# Single changes to a nanobody against a Mesorhizobium RelE/ParE family toxin

The target was a type II toxin-antitoxin system RelE/ParE family toxin from an unclassified Mesorhizobium, possibly just one domain of it.

Target sequence: MEHEVVFHPQAKVELEELYEHISERASPAIAWSFVAGIRDHCRSLSTFPARGTERTEIKPGLRIVGYRRTVSIAFAVENERVLILGIFYGGRNITPELFEERR

Starting nanobody (VHH): QVQLVESGGGLVQAGGSLRLSCAASGRTSTLEAMGWFRQAQGKEREFVATIFWKSGSTYYTNSVKGRFTISRDDATNTVYLQMNSLKPEDTAIYYCAARDIFIVRTGLEPDGFDYWGQGTQVTVSS

The site combined a helical surface of the target, including Leu15, Glu16, Tyr19, Trp32, Val35, Arg39 and Arg43, with strand residues Glu4 to Phe7. The nanobody approached it mainly through CDR1 and CDR3. Numbering is sequential along each chain and follows no antibody scheme.

Nothing was measured: the structures and binding effects are all computed predictions. Each candidate was made from, and compared with, the best design up to that point, called the current lead.

## Candidate 1: V104L

The binder's Val104, in CDR3, packed against target Val5, Phe7 and Arg43, with a backbone hydrogen bond to Arg43. V104L was predicted to enhance affinity and became the current lead. Leucine kept that bond and the Val5 and Phe7 contacts, and traded packing on Arg43 for Val6 and Arg39. Its extra carbon probably filled this largely nonpolar patch better.

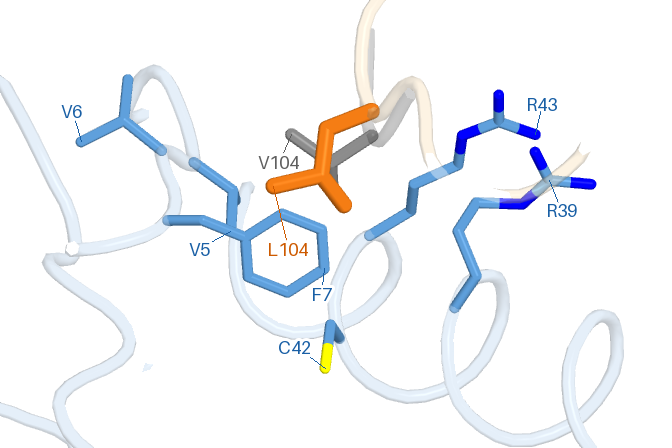
V104L near target Val5, Val6, Phe7, Arg39 and Arg43, with the old side chain in gray, the new one in orange and target residues in blue. Here and below, any dashes link polar atoms that lie close in one sampled model; the description keeps to bonds found in a majority of the models.

## Candidate 2: E32G

In CDR1, the binder's Glu32 lay against target Trp32 and formed salt bridges with target Arg39 and Arg43. Predicted binding with E32G worsened sharply, and the change was dropped. No reliable complex emerged. Glycine removed both the charge and the packing surface, and may also have loosened the loop.

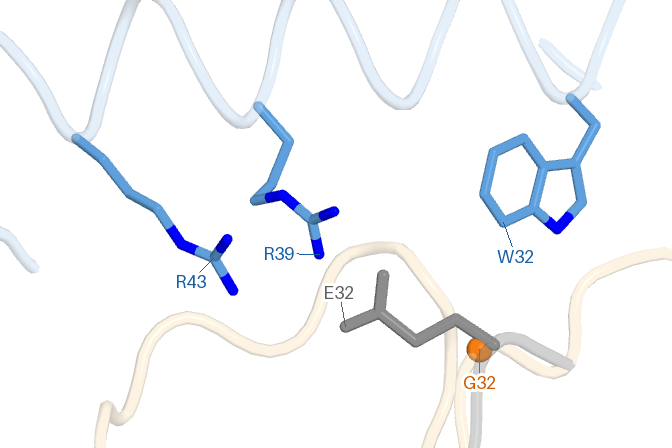
E32G laid onto the earlier design's pose, beside target Trp32, Arg39 and Arg43.

## Candidate 3: L31Y

The binder's Leu31, also in CDR1, touched the target only through a backbone hydrogen bond to Trp32. With the current lead as the baseline, L31Y left predicted affinity about level, so leucine stayed. Tyrosine made the same bond and added nothing, suggesting that this side chain had little role in the interface.

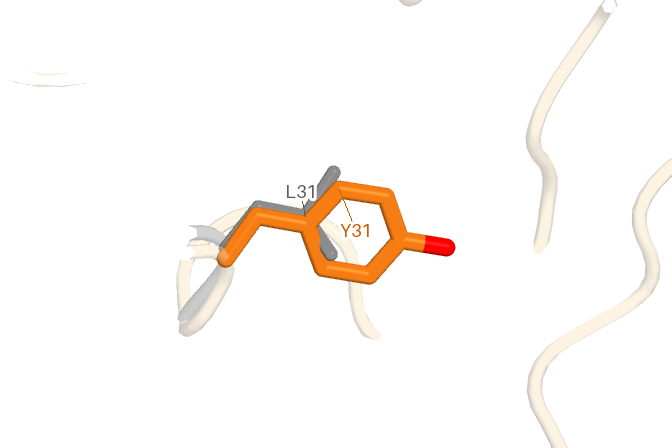
L31Y, with no target residue close enough to be drawn.

## Candidate 4: F102D

The binder's Phe102, in CDR3, rested on target Leu15, Glu16, Tyr19 and Val35. For F102D, predicted binding was far lower, and phenylalanine was retained. The variant could not be placed on the target with confidence. Aspartate probably left nonpolar surface uncovered while bringing a negative charge close to Glu16.

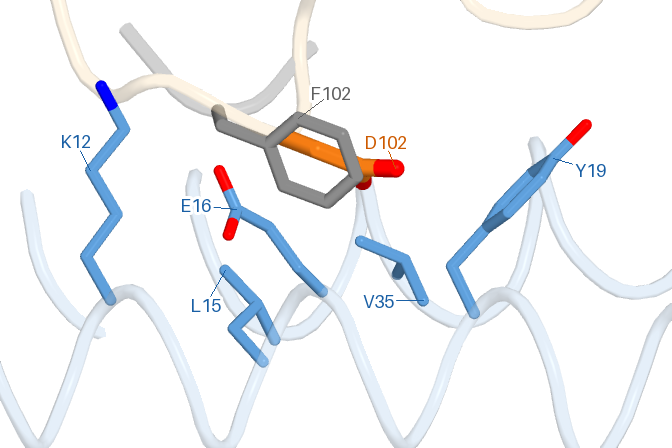
F102D laid onto the earlier design's pose, among target Leu15, Glu16, Tyr19 and Val35.

## Candidate 5: I101L

Ile101 in the binder's CDR3 packed against target Tyr19, Trp32 and Val35, and its backbone hydrogen-bonded to Arg39. The I101L variant was predicted to bind less strongly than the current lead and was set aside.

Leucine kept these contacts and added target Ala36, while binder Arg27 gained a salt bridge to target Glu16. However, binder Ser29, Leu31 and Ile103 lost hydrogen bonds to target Tyr19, Trp32 and Arg39, respectively. Moving the side chain's branch point may have disturbed how both loops sat.

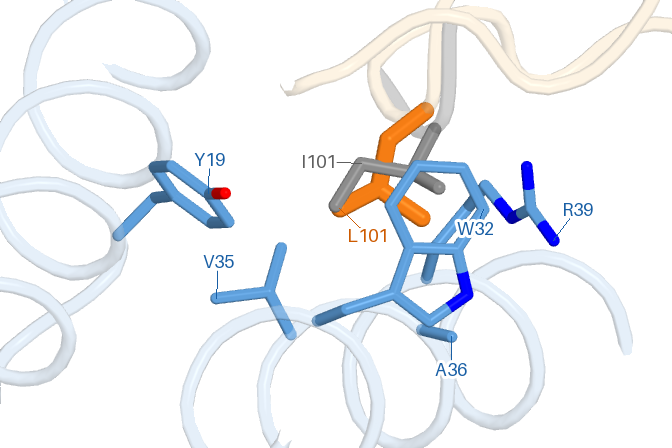
I101L among target Tyr19, Trp32, Val35, Ala36 and Arg39.

## Candidate 6: R105Y

The binder's Arg105, in CDR3, formed a salt bridge with target Glu4 and a backbone hydrogen bond to Arg43. R105Y was predicted to lower affinity and was not kept. Tyrosine preserved only the backbone bond, so the missing charge pair was the likely cost.

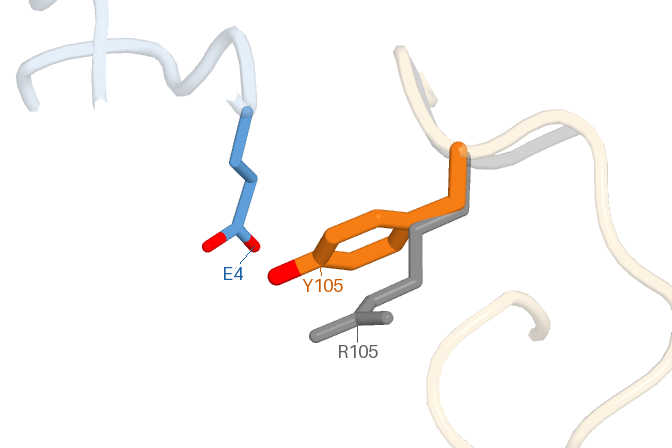
R105Y beside target Glu4.

## Candidate 7: I101D

This change put aspartate where binder Ile101 met target Tyr19, Trp32 and Val35. Modelled binding with I101D worsened greatly, and isoleucine stayed. No dependable binding arrangement was found. Burying a carboxylate among nonpolar side chains strips it of water, a cost that nearby target Arg39 apparently could not repay.

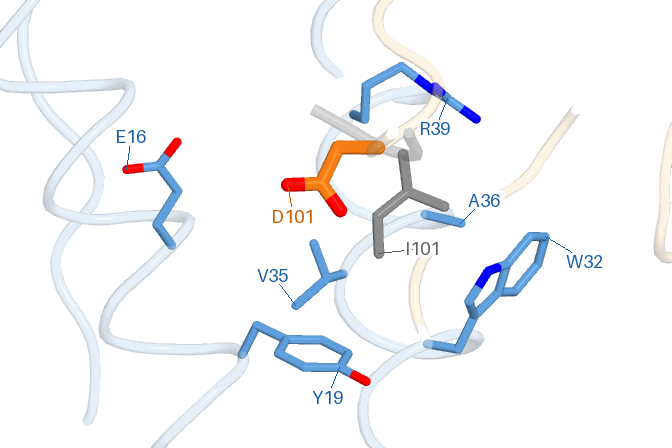
I101D laid onto the earlier design's pose, near target Tyr19, Trp32, Val35 and Arg39.

## Candidate 8: S29D

In the binder's CDR1, Ser29 hydrogen-bonded to target Tyr19 through both backbone and side chain. Relative to the current lead, S29D raised predicted affinity, and it was carried forward alongside V104L. Aspartate kept both bonds and also packed against Tyr19. The added contact may have helped, as may the carboxylate's strength as a hydrogen-bond acceptor.

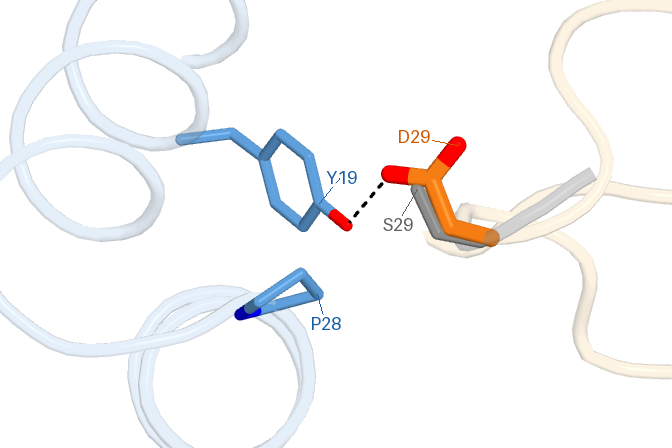
S29D beside target Tyr19 and Pro28.

## Candidate 9: L104F

The binder's Leu104 contacted target Val5, Val6, Phe7 and Arg39. For L104F, predicted binding was much lower, and leucine remained.

Phenylalanine kept Val5, Phe7 and the backbone bond to Arg43, but exchanged Val6 and Arg39 for packing on Cys42 and Arg43. Binder Arg105 lost its salt bridge to target Glu4, and binder Asp29 no longer packed on target Tyr19. A rigid, flat ring seemed to fit poorly here despite being hydrophobic.

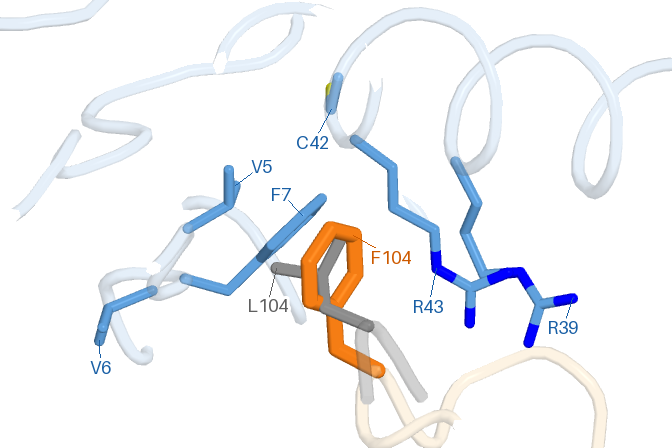
L104F near target Val5, Phe7, Cys42 and Arg43.

## Candidate 10: T30S

Thr30 in the binder's CDR1 leaned on target Tyr19. The T30S variant was expected to bind less strongly than the current lead and was discarded. Serine still touched Tyr19, so the contacts offered no clear explanation. Threonine's methyl group may have given closer packing or a steadier loop.

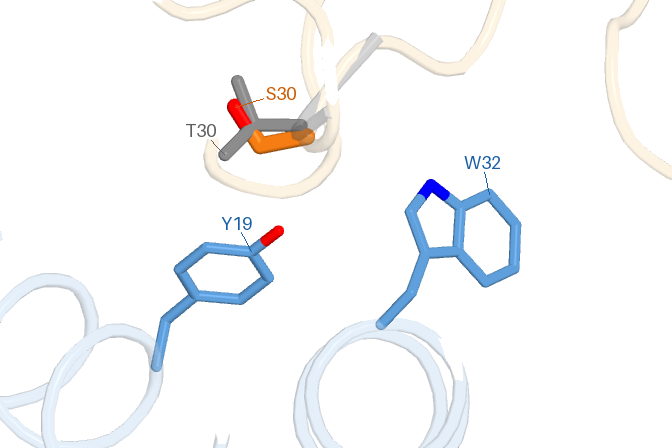
T30S beside target Tyr19 and Trp32.

## Candidate 11: I101M

In the current lead, binder Ile101 touched target Tyr19, Trp32, Val35 and Ala36. I101M was computed to lower affinity and was not adopted.

Methionine kept the same partners, and binder Phe102 gained contact with target Lys12. As with I101L, though, binder Leu31 and Ile103 lost their backbone bonds to target Trp32 and Arg39. The repeated loss suggested that isoleucine's compact, beta-branched shape helped keep its neighbors in place.

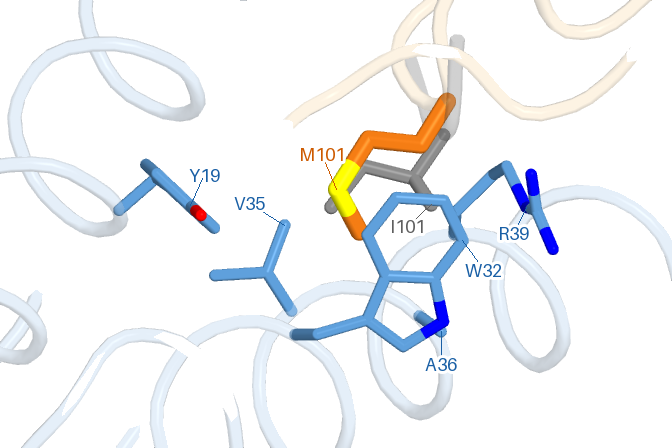
I101M among target Tyr19, Trp32, Val35, Ala36 and Arg39.

## Candidate 12: I103Q

The binder's Ile103, in CDR3, met target Arg39 and Arg43 only through backbone hydrogen bonds. Predicted binding with I103Q improved, and the change joined V104L and S29D in the current lead. Glutamine made the same bonds, so the contacts did not account for the gain. A polar side chain may simply have suited a position with no packing role near two arginines.

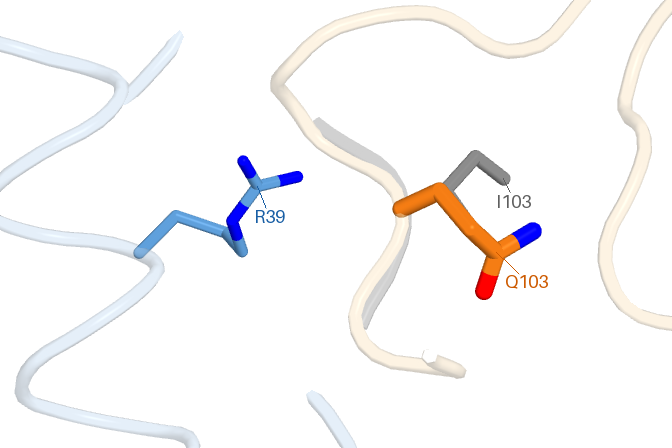
I103Q beside target Arg39.

## Candidate 13: L104Q

Glutamine here replaced binder Leu104, which lay against target Val5, Val6, Phe7 and Arg39. Against the current lead, L104Q lowered predicted affinity steeply, and it was dropped.

Glutamine gained a hydrogen bond to the backbone of Phe7 but packed against that residue alone. Binder Glu32 lost its salt bridge to target Arg43, and binder Ile101 lost contact with target Tyr19. One new polar bond was apparently poor compensation for the hydrophobic packing given up.

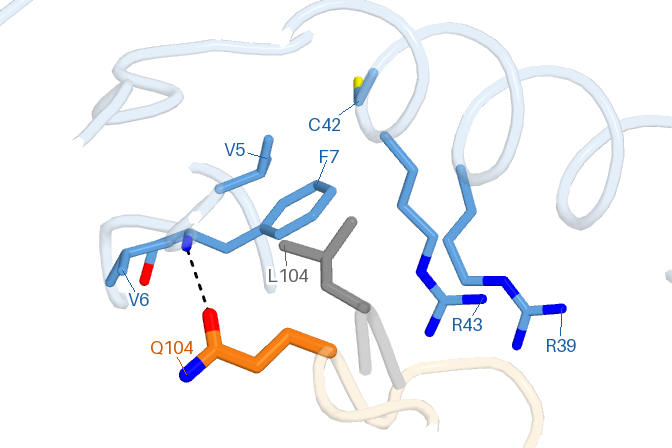
L104Q near target Val5, Val6, Phe7 and Arg39.

## Candidate 14: F102Y

This change added a hydroxyl to binder Phe102, whose ring sat on target Leu15, Glu16, Tyr19 and Val35. For F102Y, predicted binding was roughly steady, and the current lead kept phenylalanine. Tyrosine exchanged Tyr19 for Lys12 and held the other contacts. Taken with F102D, this suggested that the ring mattered and a polar tip was tolerated.

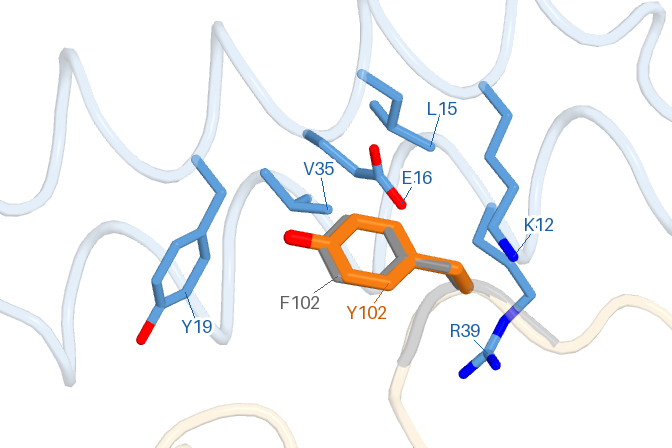
F102Y among target Lys12, Leu15, Glu16, Tyr19 and Val35.

## Candidate 15: L104I

Binder Leu104, on target Val5, Val6, Phe7 and Arg39, was swapped for its isomer. The L104I variant was predicted to bind about as strongly as the current lead, which stayed unchanged. Isoleucine gave up Val6 but added packing on Cys42 and Arg43. Aliphatic character and size seemed to matter more here than the position of the branch.

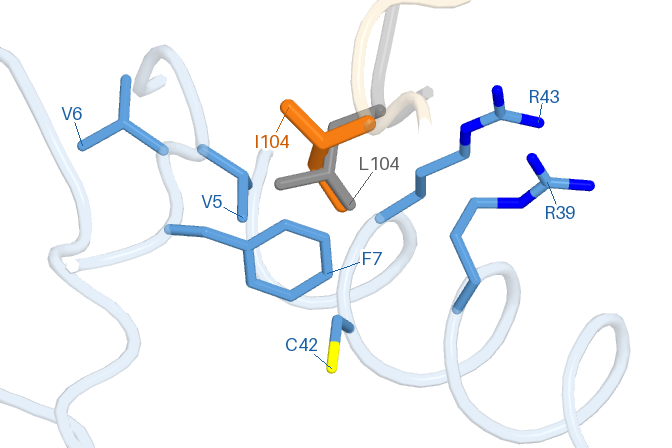
L104I near target Val5, Phe7, Arg39, Cys42 and Arg43.

## Candidate 16: I101Y

An aromatic ring replaced binder Ile101 amid target Tyr19, Trp32, Val35 and Ala36. I101Y was predicted to lower affinity severely and was not kept.

The binder shifted on the target. Tyrosine packed against Trp32, Val35 and Arg39, without the backbone bond to Arg39. Binder Arg27 gained a salt bridge to target Glu16, but binder Leu31 and Glu32 lost their contacts with target Trp32, and Glu32 also lost its salt bridge to target Arg43. The ring was probably too bulky for the space.

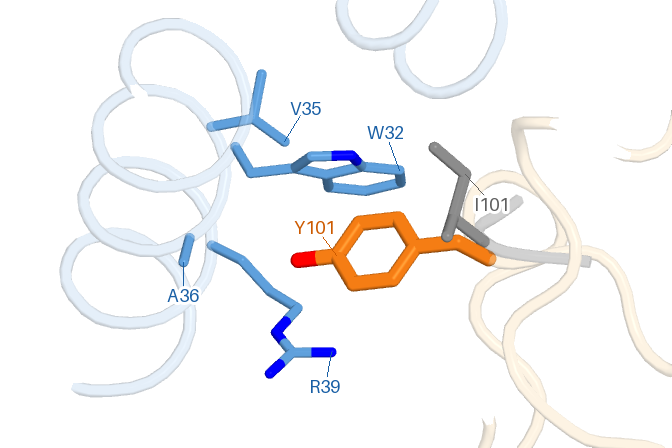
I101Y with the old binder laid onto the new pose, beside target Trp32, Val35, Ala36 and Arg39.

## Candidate 17: L104Y

Tyrosine took the place of binder Leu104, which contacted target Val5, Val6, Phe7 and Arg39. Predicted binding with L104Y worsened, and leucine was retained.

Tyrosine kept the strand contacts but not Arg39. As with L104Q, binder Glu32 lost its salt bridge to target Arg43 and binder Ile101 lost target Tyr19. Again a ring seemed to unsettle the wider interface, though it was unclear why tyrosine cost less than phenylalanine.

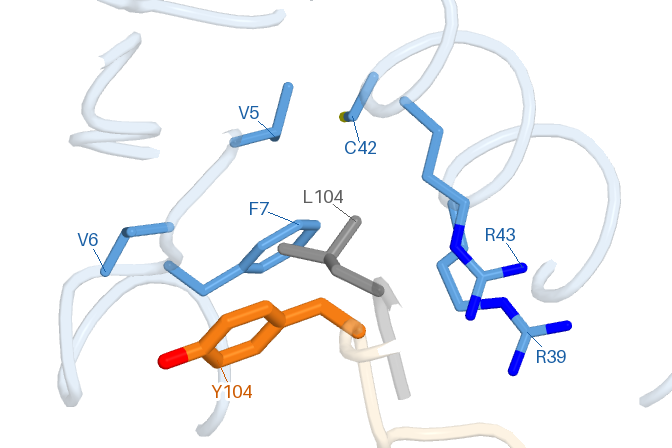
L104Y near target Val5, Val6, Phe7 and Arg39.

## The final design

The best design carried S29D/I103Q/V104L and was predicted to bind far better than the starting nanobody. Its interface was modelled with confidence and also included a salt bridge between binder Arg27 and target Glu20.

Final sequence: QVQLVESGGGLVQAGGSLRLSCAASGRTDTLEAMGWFRQAQGKEREFVATIFWKSGSTYYTNSVKGRFTISRDDATNTVYLQMNSLKPEDTAIYYCAARDIFQLRTGLEPDGFDYWGQGTQVTVSS

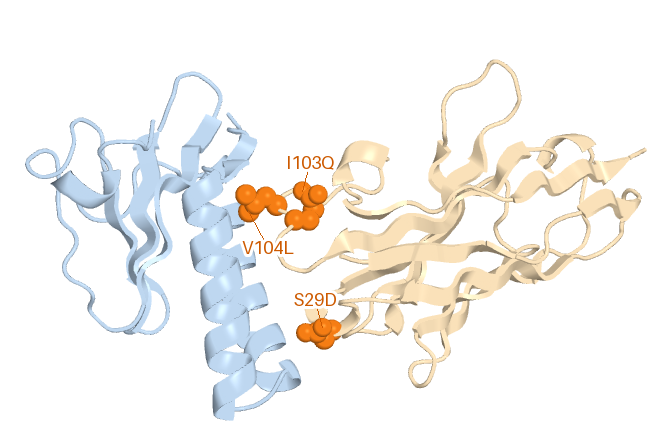
The whole final complex, with the target in pale blue, the binder in pale orange and side chains that differ from the start as orange spheres.

## What this target wants from a binder

The predictions favored a hydrophobic CDR3 with a particular shape at each packing position. Binder position 101 did best with isoleucine against target Tyr19, Trp32 and Val35. Position 102 needed an aromatic ring, phenylalanine or tyrosine, over target Leu15 and Val35. Position 104 preferred leucine or isoleucine against target Val5 and Phe7.

Around that core, they favored complementary charges: binder Glu32 facing target Arg39 and Arg43, and binder Arg105 facing target Glu4. Beside target Tyr19, aspartate was preferred at binder position 29 and threonine at 30. Positions that bonded only through the backbone allowed more freedom, with tyrosine tolerated at 31 and glutamine favored at 103.

The predictions argued against aspartate at 101 or 102, rings or glutamine at 104, and removal of either charge pairing. Every replacement tried at 101 was unfavorable, even the conservative ones, so a similar side chain that keeps its own contacts should still be checked for bonds lost nearby.